The starting design is a 93-residue minibinder that lays two helices and their connecting loop against a largely helical face of its target, a JAB domain-containing protein from Chromobacterium.

Target sequence: MNANEIKAINKALDIVESHLKRPGVLLNSPDLVKKYLVLQLALEEQEILSLIFLDVHMRLIAYEPMFVGSLTECRVYPREIIKAVLHHNAAAIIISHNHPGGVAYPSPADKNLTVSLNDSLKVIEVQLVDHVIVAGNTTFSFADKGLL

Starting binder sequence: SSEELAEELRRLKRLVREVFDRIAEALEERFPDGFDQERLDRVMDILVKLVGRVRDALRSASGGSVEALRRARARIRRAYEEAADELDRLARQ

A model of the two together, with the target as the first chain:
């Protein structure tokens, strides 16, 4: 998929995001979160690790793609995630990444990242609400499976 | 031929852009005052289904034959038509 195809879906995503940021709209439903992440990641051809930043009321502050490339070959830097959390003054985050040609199932690297990041976020009193893996329109939620 | 394959790939990419542009326009036209949370959830269901169908069609064409690309375009067009119909029905509720 090329840049123009990504741009086209971003217009529809901008409309959705503008509604998600309205007062009184809460991103506290696991199903709503999964849908939003599918829209963001399902057509991406590269592995991307992204963050959803949430305020104390579970409202969407921002969505940011932060690391590009295979999680087994690409270092994810907790320092950069913590800097972004502090920049947004987030009370909670959801992390997500996609498996472009694979299935929605965690690798050992995914599990290790989740544990390590959760430990780091606890120190600064920020909740890791979930880690969601996206493969097309299917998802795997760490929270749903008791892994968080 | 190589030339025919390249043309069909360009048509497929153009169709994907058009589909999502039209969906964005439909959202603005049919819901000019936006959505409450229940409607937002239903809109997102419709969009997720469309994205999944577009993805499946694109993957089926990865073999690269002219016929595969044409079938993918037909599938994407049908996926768009159903998404648009669902948005219309939702807007009338």
């Amino acid at each position: 998929m090329n840049a123009n195809e990504i741009k086209a879906i971003n217009k529809a995503l901008d409309i959705v995001e503008s509604h998600l940021k309205r007062p009184g709209v809460l991103l506290n439903s696991p199903d709503l979160v999964k849908k939003y992440l599918v829209l963001q990641l399902a057509l991406e051809e590269q592995e991307i690790l992204s963050l959803i930043f949430l305020d104390v009321h579970m409202r969407l502050i921002a969505y940011e793609p932060m690391f590009v490339g295979s999680l087994t070959e690409c270092r994810v830097y907790p320092r950069e995630i913590i800097k972004a959390v502090l920049h947004h003054n987030a009370a909670a985050i959801i992390i997500s990444h996609n498996h472009p040609g694979g299935v929605a199932y965690p690798s050992p690297a995914d599990k290790n990242l989740t544990v390590s990041l959760n430990d780091s976020l606890k120190v600064i009193e920020v909740q890791l609400v979930d880690h969601v893996i996206v493969a097309g329109n299917t998802t795997f939620s760490f929270a749903d499976k008791g892994l968080l | 031929s190589s030339e025919e394959l390249a043309e069909e790939l360009r048509r497929l990419k153009r169709l994907v852009r058009e589909v999502f542009d039209r969906i964005a326009e439909a959202l603005e036209e049919r819901f000019p005052d936006g959505f409450d949370q229940e409607r937002l959830d239903r809109v997102m269901d419709i969009l997720v289904k469309l994205v999944g169908r577009v993805r499946d069609a694109l993957r089926s064409a990865s073999g690269g034959s002219v016929e595969a690309l044409r079938r993918a375009r037909a599938r994407i067009r049908r996926a768009y038509e159903e998404a648009a119909d669902e948005l219309d029905r939702l807007a009338r509720q």

The binder's first helix follows the target from E5 to I15, and its loop meets target H19. Its second helix sets L40, M44, L47, V48 and V51 against a mostly hydrophobic surface, while its D41 and D45 form salt bridges with target K35. All structures and binding effects here are computed rather than measured. Each mutant is compared with its parent, the best design up to that point.

Does D41M sacrifice binding strength? No, predicted strength is preserved. This second-helix position gives up its salt bridge to target K35, and methionine instead rests against target D31, L32 and K35. The new packing may offset the lost charge pair. With no clear gain, the parent stays.

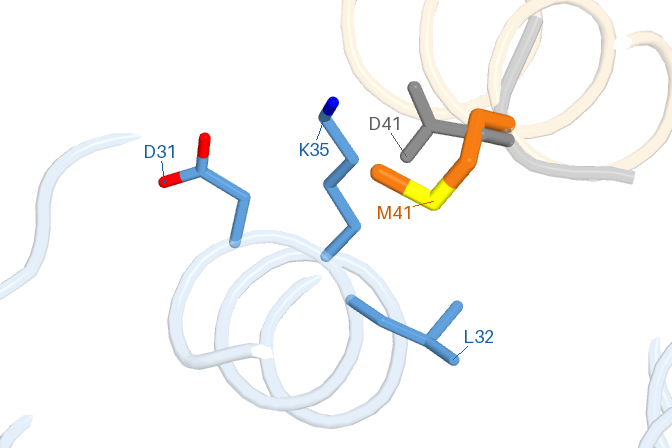
D41M is shown with target D31, L32 and K35, with the old side chain in gray, the new one in orange and target residues in blue. These views use one predicted model apiece and draw its polar contacts as dashes; only those that persist from model to model count as bonds in the text.

Could L47F give the binder a tighter hold on the target? No, the modelled hold stays similar. In the second helix, leucine touches target L39, while phenylalanine also reaches I9, A12, L13 and V16. Touching more residues does not necessarily make a better interface, and L47 stays.

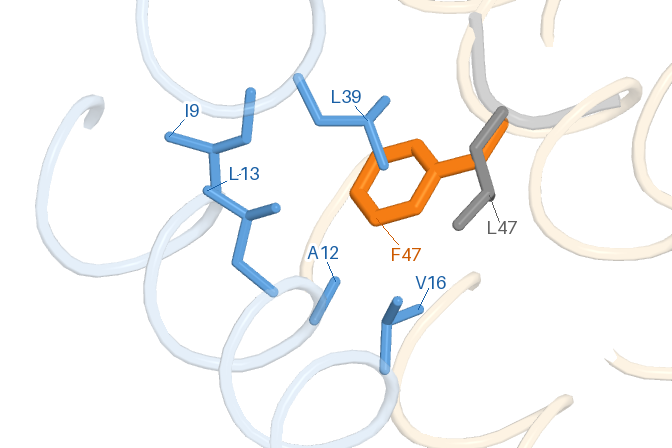
L47F is shown among target I9, A12, L13, V16 and L39.

True or false: A24Q would boost the binder's affinity for the target. False; predicted affinity goes down. Alanine in the first helix lies against target K11 and A12. Glutamine keeps both and adds target I15, and the second helix gains contacts too. A long polar side chain may fit poorly where the helices approach closely, so the parent keeps A24.

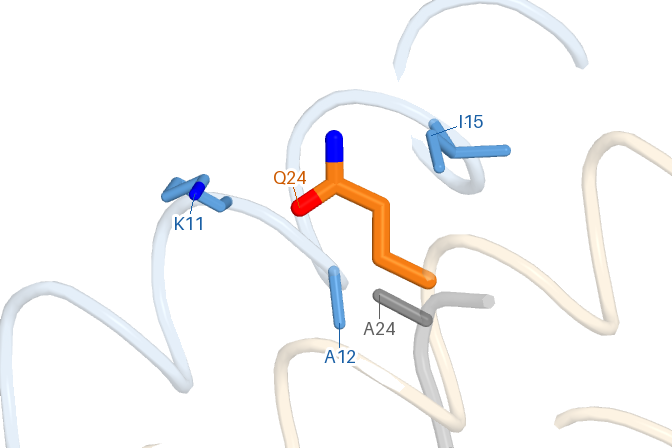
A24Q appears beside target K11, A12 and I15.

Would V54I likely compromise the hold of the binder on the target? Unlikely; the hold is expected to stay the same. Valine in the second helix only grazes target L43, and isoleucine finds no consistent partner, although binder V51 picks up target L39. The position seems peripheral, and the substitution is not kept.

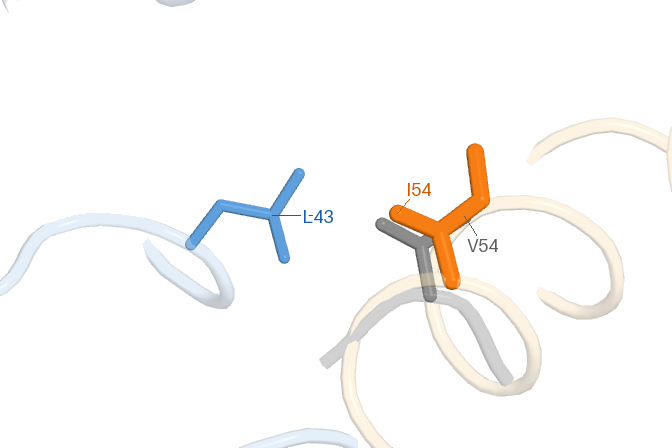
V54I is drawn with target L43.

Does R55Q sacrifice binding strength? No, computed strength is preserved. Arginine and glutamine both lie against target L43 and G136, which suggests that this second-helix site does not need a positive charge. The parent is unchanged.

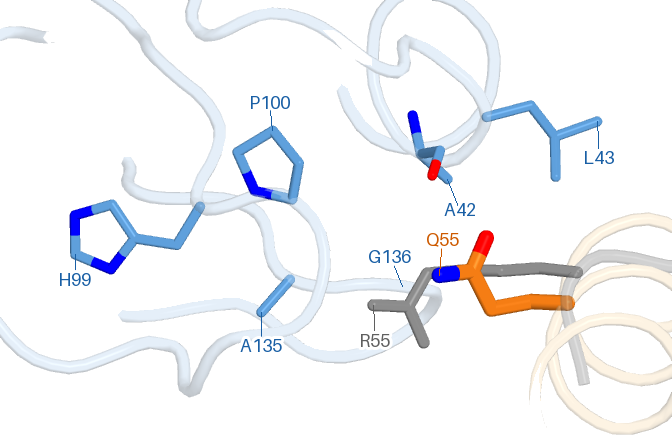
R55Q is shown with target residues including L43, H99 and G136.

Could R55Y give the binder a tighter hold on the target? Yes, a tighter hold is predicted. Tyrosine keeps the contact with target G136 but loses L43, while binder R59 gains a hydrogen bond to the backbone of target G101. The ring may settle well against glycine, which leaves its backbone exposed, or the benefit may be indirect. This mutant becomes the parent.

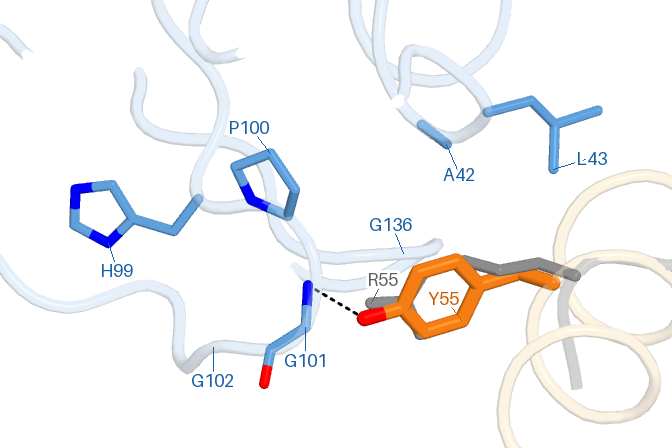
R55Y appears with target residues including L43, G101 and G136.

True or false: V48A would boost the binder's affinity. False; modelled affinity falls. Valine in the second helix touches target K35, V38 and L39, whereas alanine reaches only K35. Nearby binder residues gain contacts, but hydrogen bonds to target R22 and G101 disappear. Valine's branched side chain probably fills space that alanine cannot, and V48 stays.

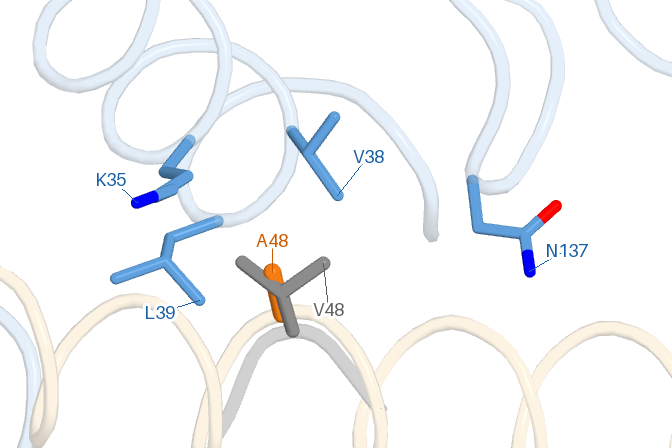
V48A is shown with target K35, V38, L39 and N137.

Would D21W likely compromise the binder's hold? Yes, the predicted hold weakens. In this parent, the first-helix aspartate only brushes target A8 and K11. Tryptophan packs against both, but binder F35 loses its backbone hydrogen bonds to target H19 and R22, and binder L40 leaves H19. Despite a new bond from binder D33's backbone to target R22, the bulky ring seems to unsettle the fit around the loop. D21 is retained.

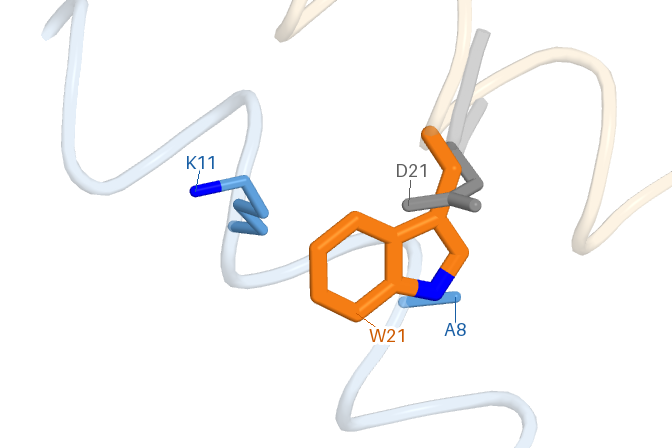
D21W is drawn beside target A8 and K11.

Does Y55S sacrifice binding strength? Yes, predicted strength is lost. Tyrosine rests on target G136, while serine makes only glancing contact with target A42, L43 and G136. Serine plausibly offers too little to replace the ring's packing, so Y55 remains.

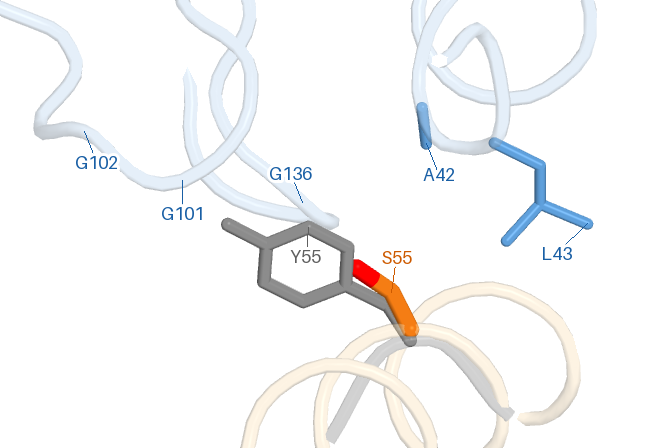
Y55S is shown with target A42, L43, G101, G102 and G136.

Could F35M tighten the binder's hold? No, the computed hold stays similar. Like phenylalanine, methionine in the binder's loop leans on target H19 and hydrogen-bonds to it through the backbone, though the bond to target R22 is lost. An aromatic ring appears optional here. The parent keeps F35.

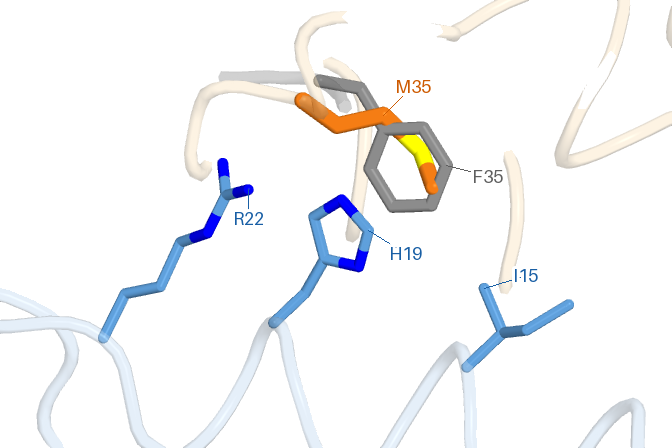
F35M appears with target I15, H19 and R22.

True or false: F35T would raise affinity for the target. False; predicted affinity stays level. Threonine keeps the backbone hydrogen bond to target R22 but gives up both the packing and the bond with H19. Binder F31 now forms a backbone hydrogen bond to target H19, which may compensate. The substitution is not carried forward.

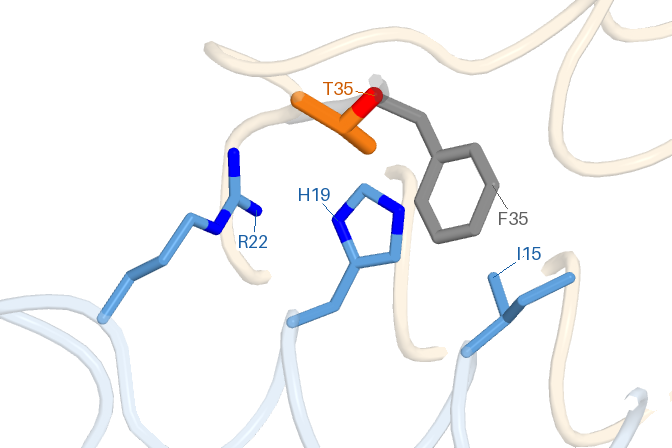
F35T is drawn with target I15, H19 and R22.

Would G52N likely compromise the hold on the target? Yes, a weaker hold is expected. Glycine in the second helix scarcely meets target N137. Asparagine packs against it and binder V51 gains target L39, but binder V48 loses target V38. The added side chain may crowd a close approach between the proteins, and G52 stays.

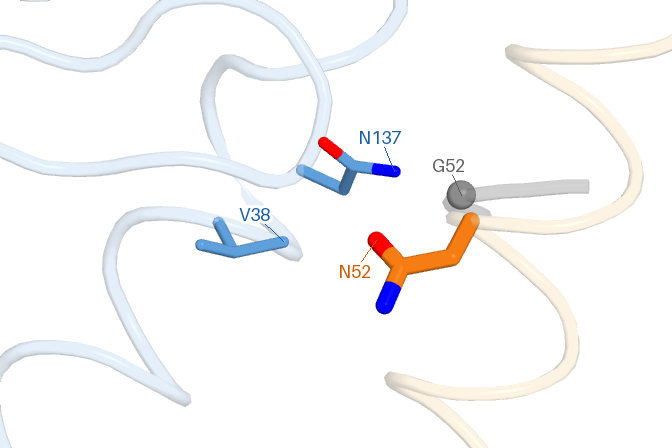
G52N is shown beside target V38 and N137.

Does D45W sacrifice binding strength? No, modelled strength is preserved. The second-helix salt bridge to target K35 gives way to packing against the same lysine, whose long hydrocarbon stem can accommodate a ring. As at binder position 41, packing seems able to stand in for a charge pair. The parent is unchanged.

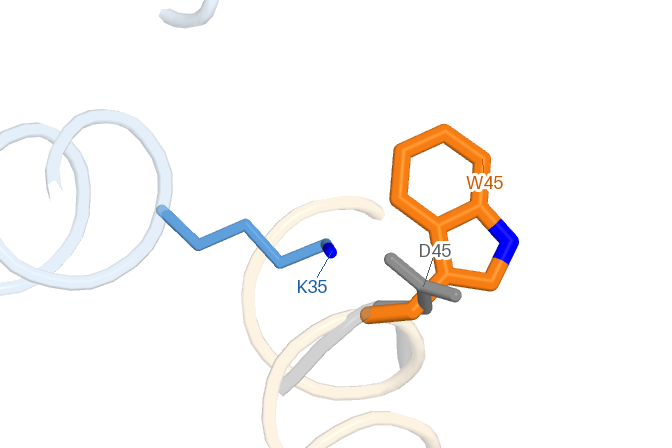
D45W appears next to target K35.

Could Q37F give the binder a tighter hold? Yes, the predicted hold tightens. In this parent, glutamine early in the second helix hardly reaches target V25 and L32. Phenylalanine packs against both, and binder M44 gains target L20. The ring probably covers a hydrophobic patch that the polar amide uses poorly. This mutant, carrying both Q37F and R55Y, becomes the parent.

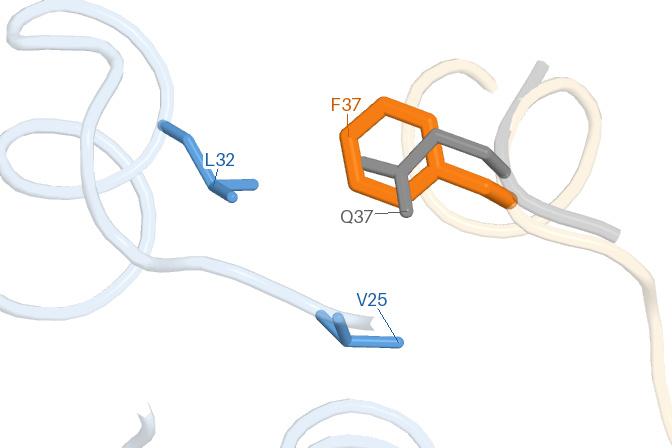
Q37F is shown with target V25 and L32.

True or false: M44R would boost the binder's affinity. False; predicted affinity drops sharply. Methionine in the second helix nestles among target V16, L20, L32, K35 and Y36. The arginine mutant cannot be placed reliably on the target, so its contacts are unknown. Burying a positive charge in a mostly hydrophobic pocket beside a lysine is a likely cause. M44 stays.

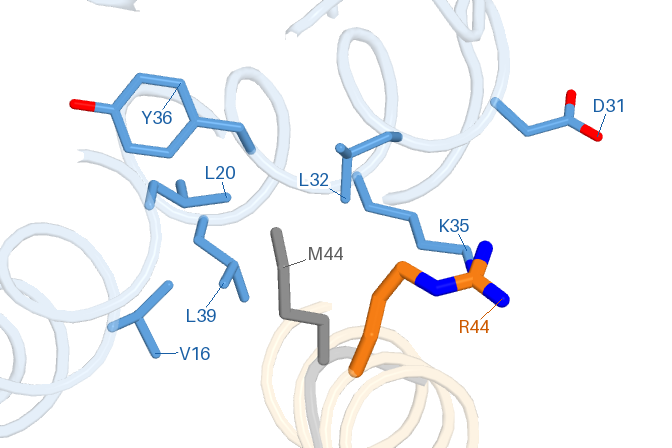
M44R is overlaid on the parent's pose, with target residues including V16, L20, L32, K35 and Y36.

Would L58I likely compromise the binder's hold? Unlikely; the computed hold is about the same. Leucine in the second helix just skims target L43, and isoleucine makes no lasting contact, so there seems little to gain or lose. The parent keeps L58.

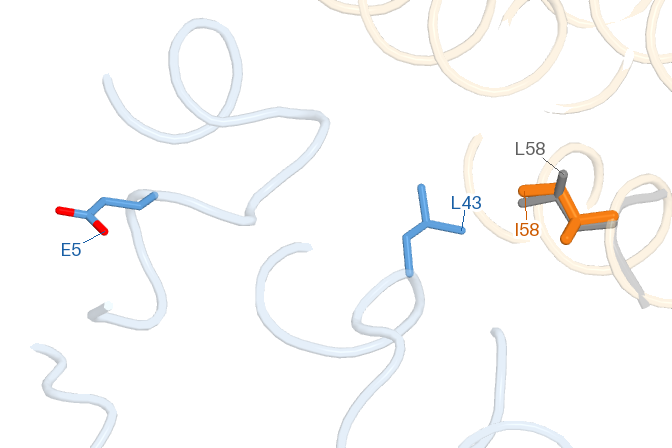
L58I is drawn with target E5 and L43.

Does Y55D sacrifice binding strength? No, predicted strength is preserved. In this parent, tyrosine hydrogen-bonds to the backbone of target G101 and lies against A135 and G136. Aspartate touches target L43 instead, while contacts elsewhere are both gained and lost. The contacts do not explain why aspartate is tolerated when serine, in the earlier parent, is not, but a ring is evidently not essential. Y55 stays.

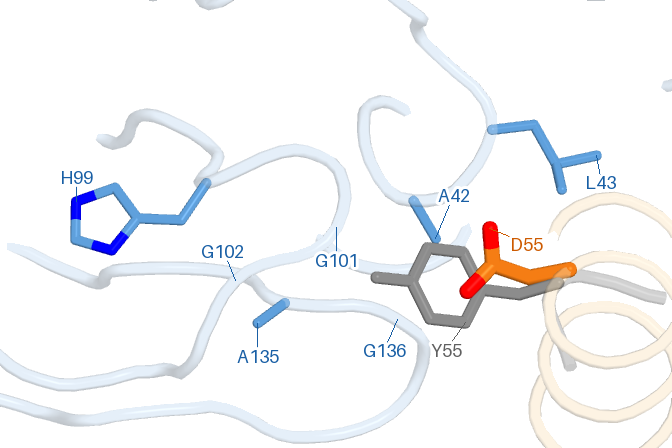
Y55D is shown with target residues including L43, G101, A135 and G136.

Could R17Y give the binder a tighter hold? No, the modelled hold stays similar. Arginine in the first helix lies along target N4 and A8, whereas tyrosine only grazes A8. Those contacts seem to contribute little, and the substitution is not kept.

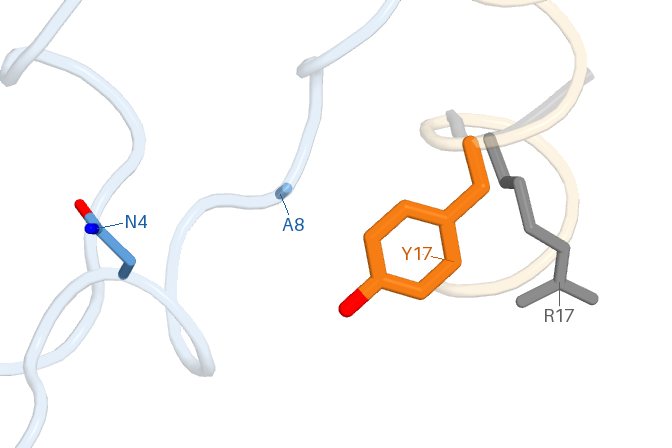
R17Y appears beside target N4 and A8.

The best design overall carries Q37F and R55Y. It is predicted to bind far better than the starting design, and its interface is modelled with confidence.

Final binder sequence: SSEELAEELRRLKRLVREVFDRIAEALEERFPDGFDFERLDRVMDILVKLVGRVYDALRSASGGSVEALRRARARIRRAYEEAADELDRLARQ

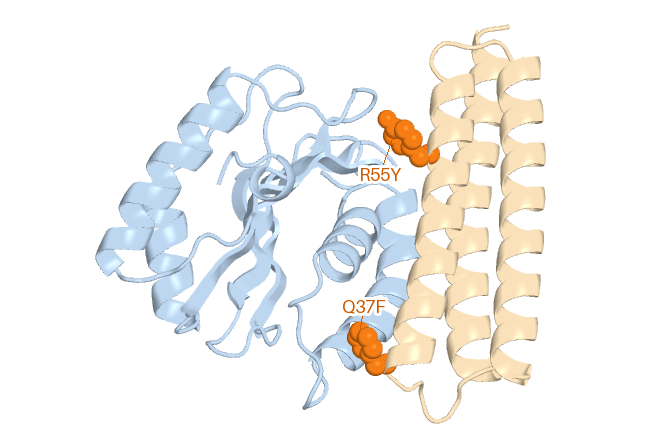
The final complex is shown with the target in pale blue, the binder in pale orange and the substituted side chains, F37 and Y55, as orange spheres.

Against this target, the predictions favor a hydrophobic face on the binder's second helix: methionine at 44 in the pocket around target V16, L20 and Y36, valine at 48 against target V38 and L39, and phenylalanine at 37 over target V25 and L32. At binder position 55, near target G101 and G136, they prefer tyrosine to arginine or serine, although aspartate does about as well alongside F37. They also favor keeping binder A24 and G52 small.

There is more freedom at binder positions 17, 35, 47, 54 and 58 for the substitutions tried, and either salt bridge to target K35 can individually be traded for packing. The changes to avoid are arginine at binder position 44 above all, then trimming 48 to alanine or 55 to serine, and adding bulk such as tryptophan at 21, glutamine at 24 or asparagine at 52, where extra local contact comes with weaker predicted binding.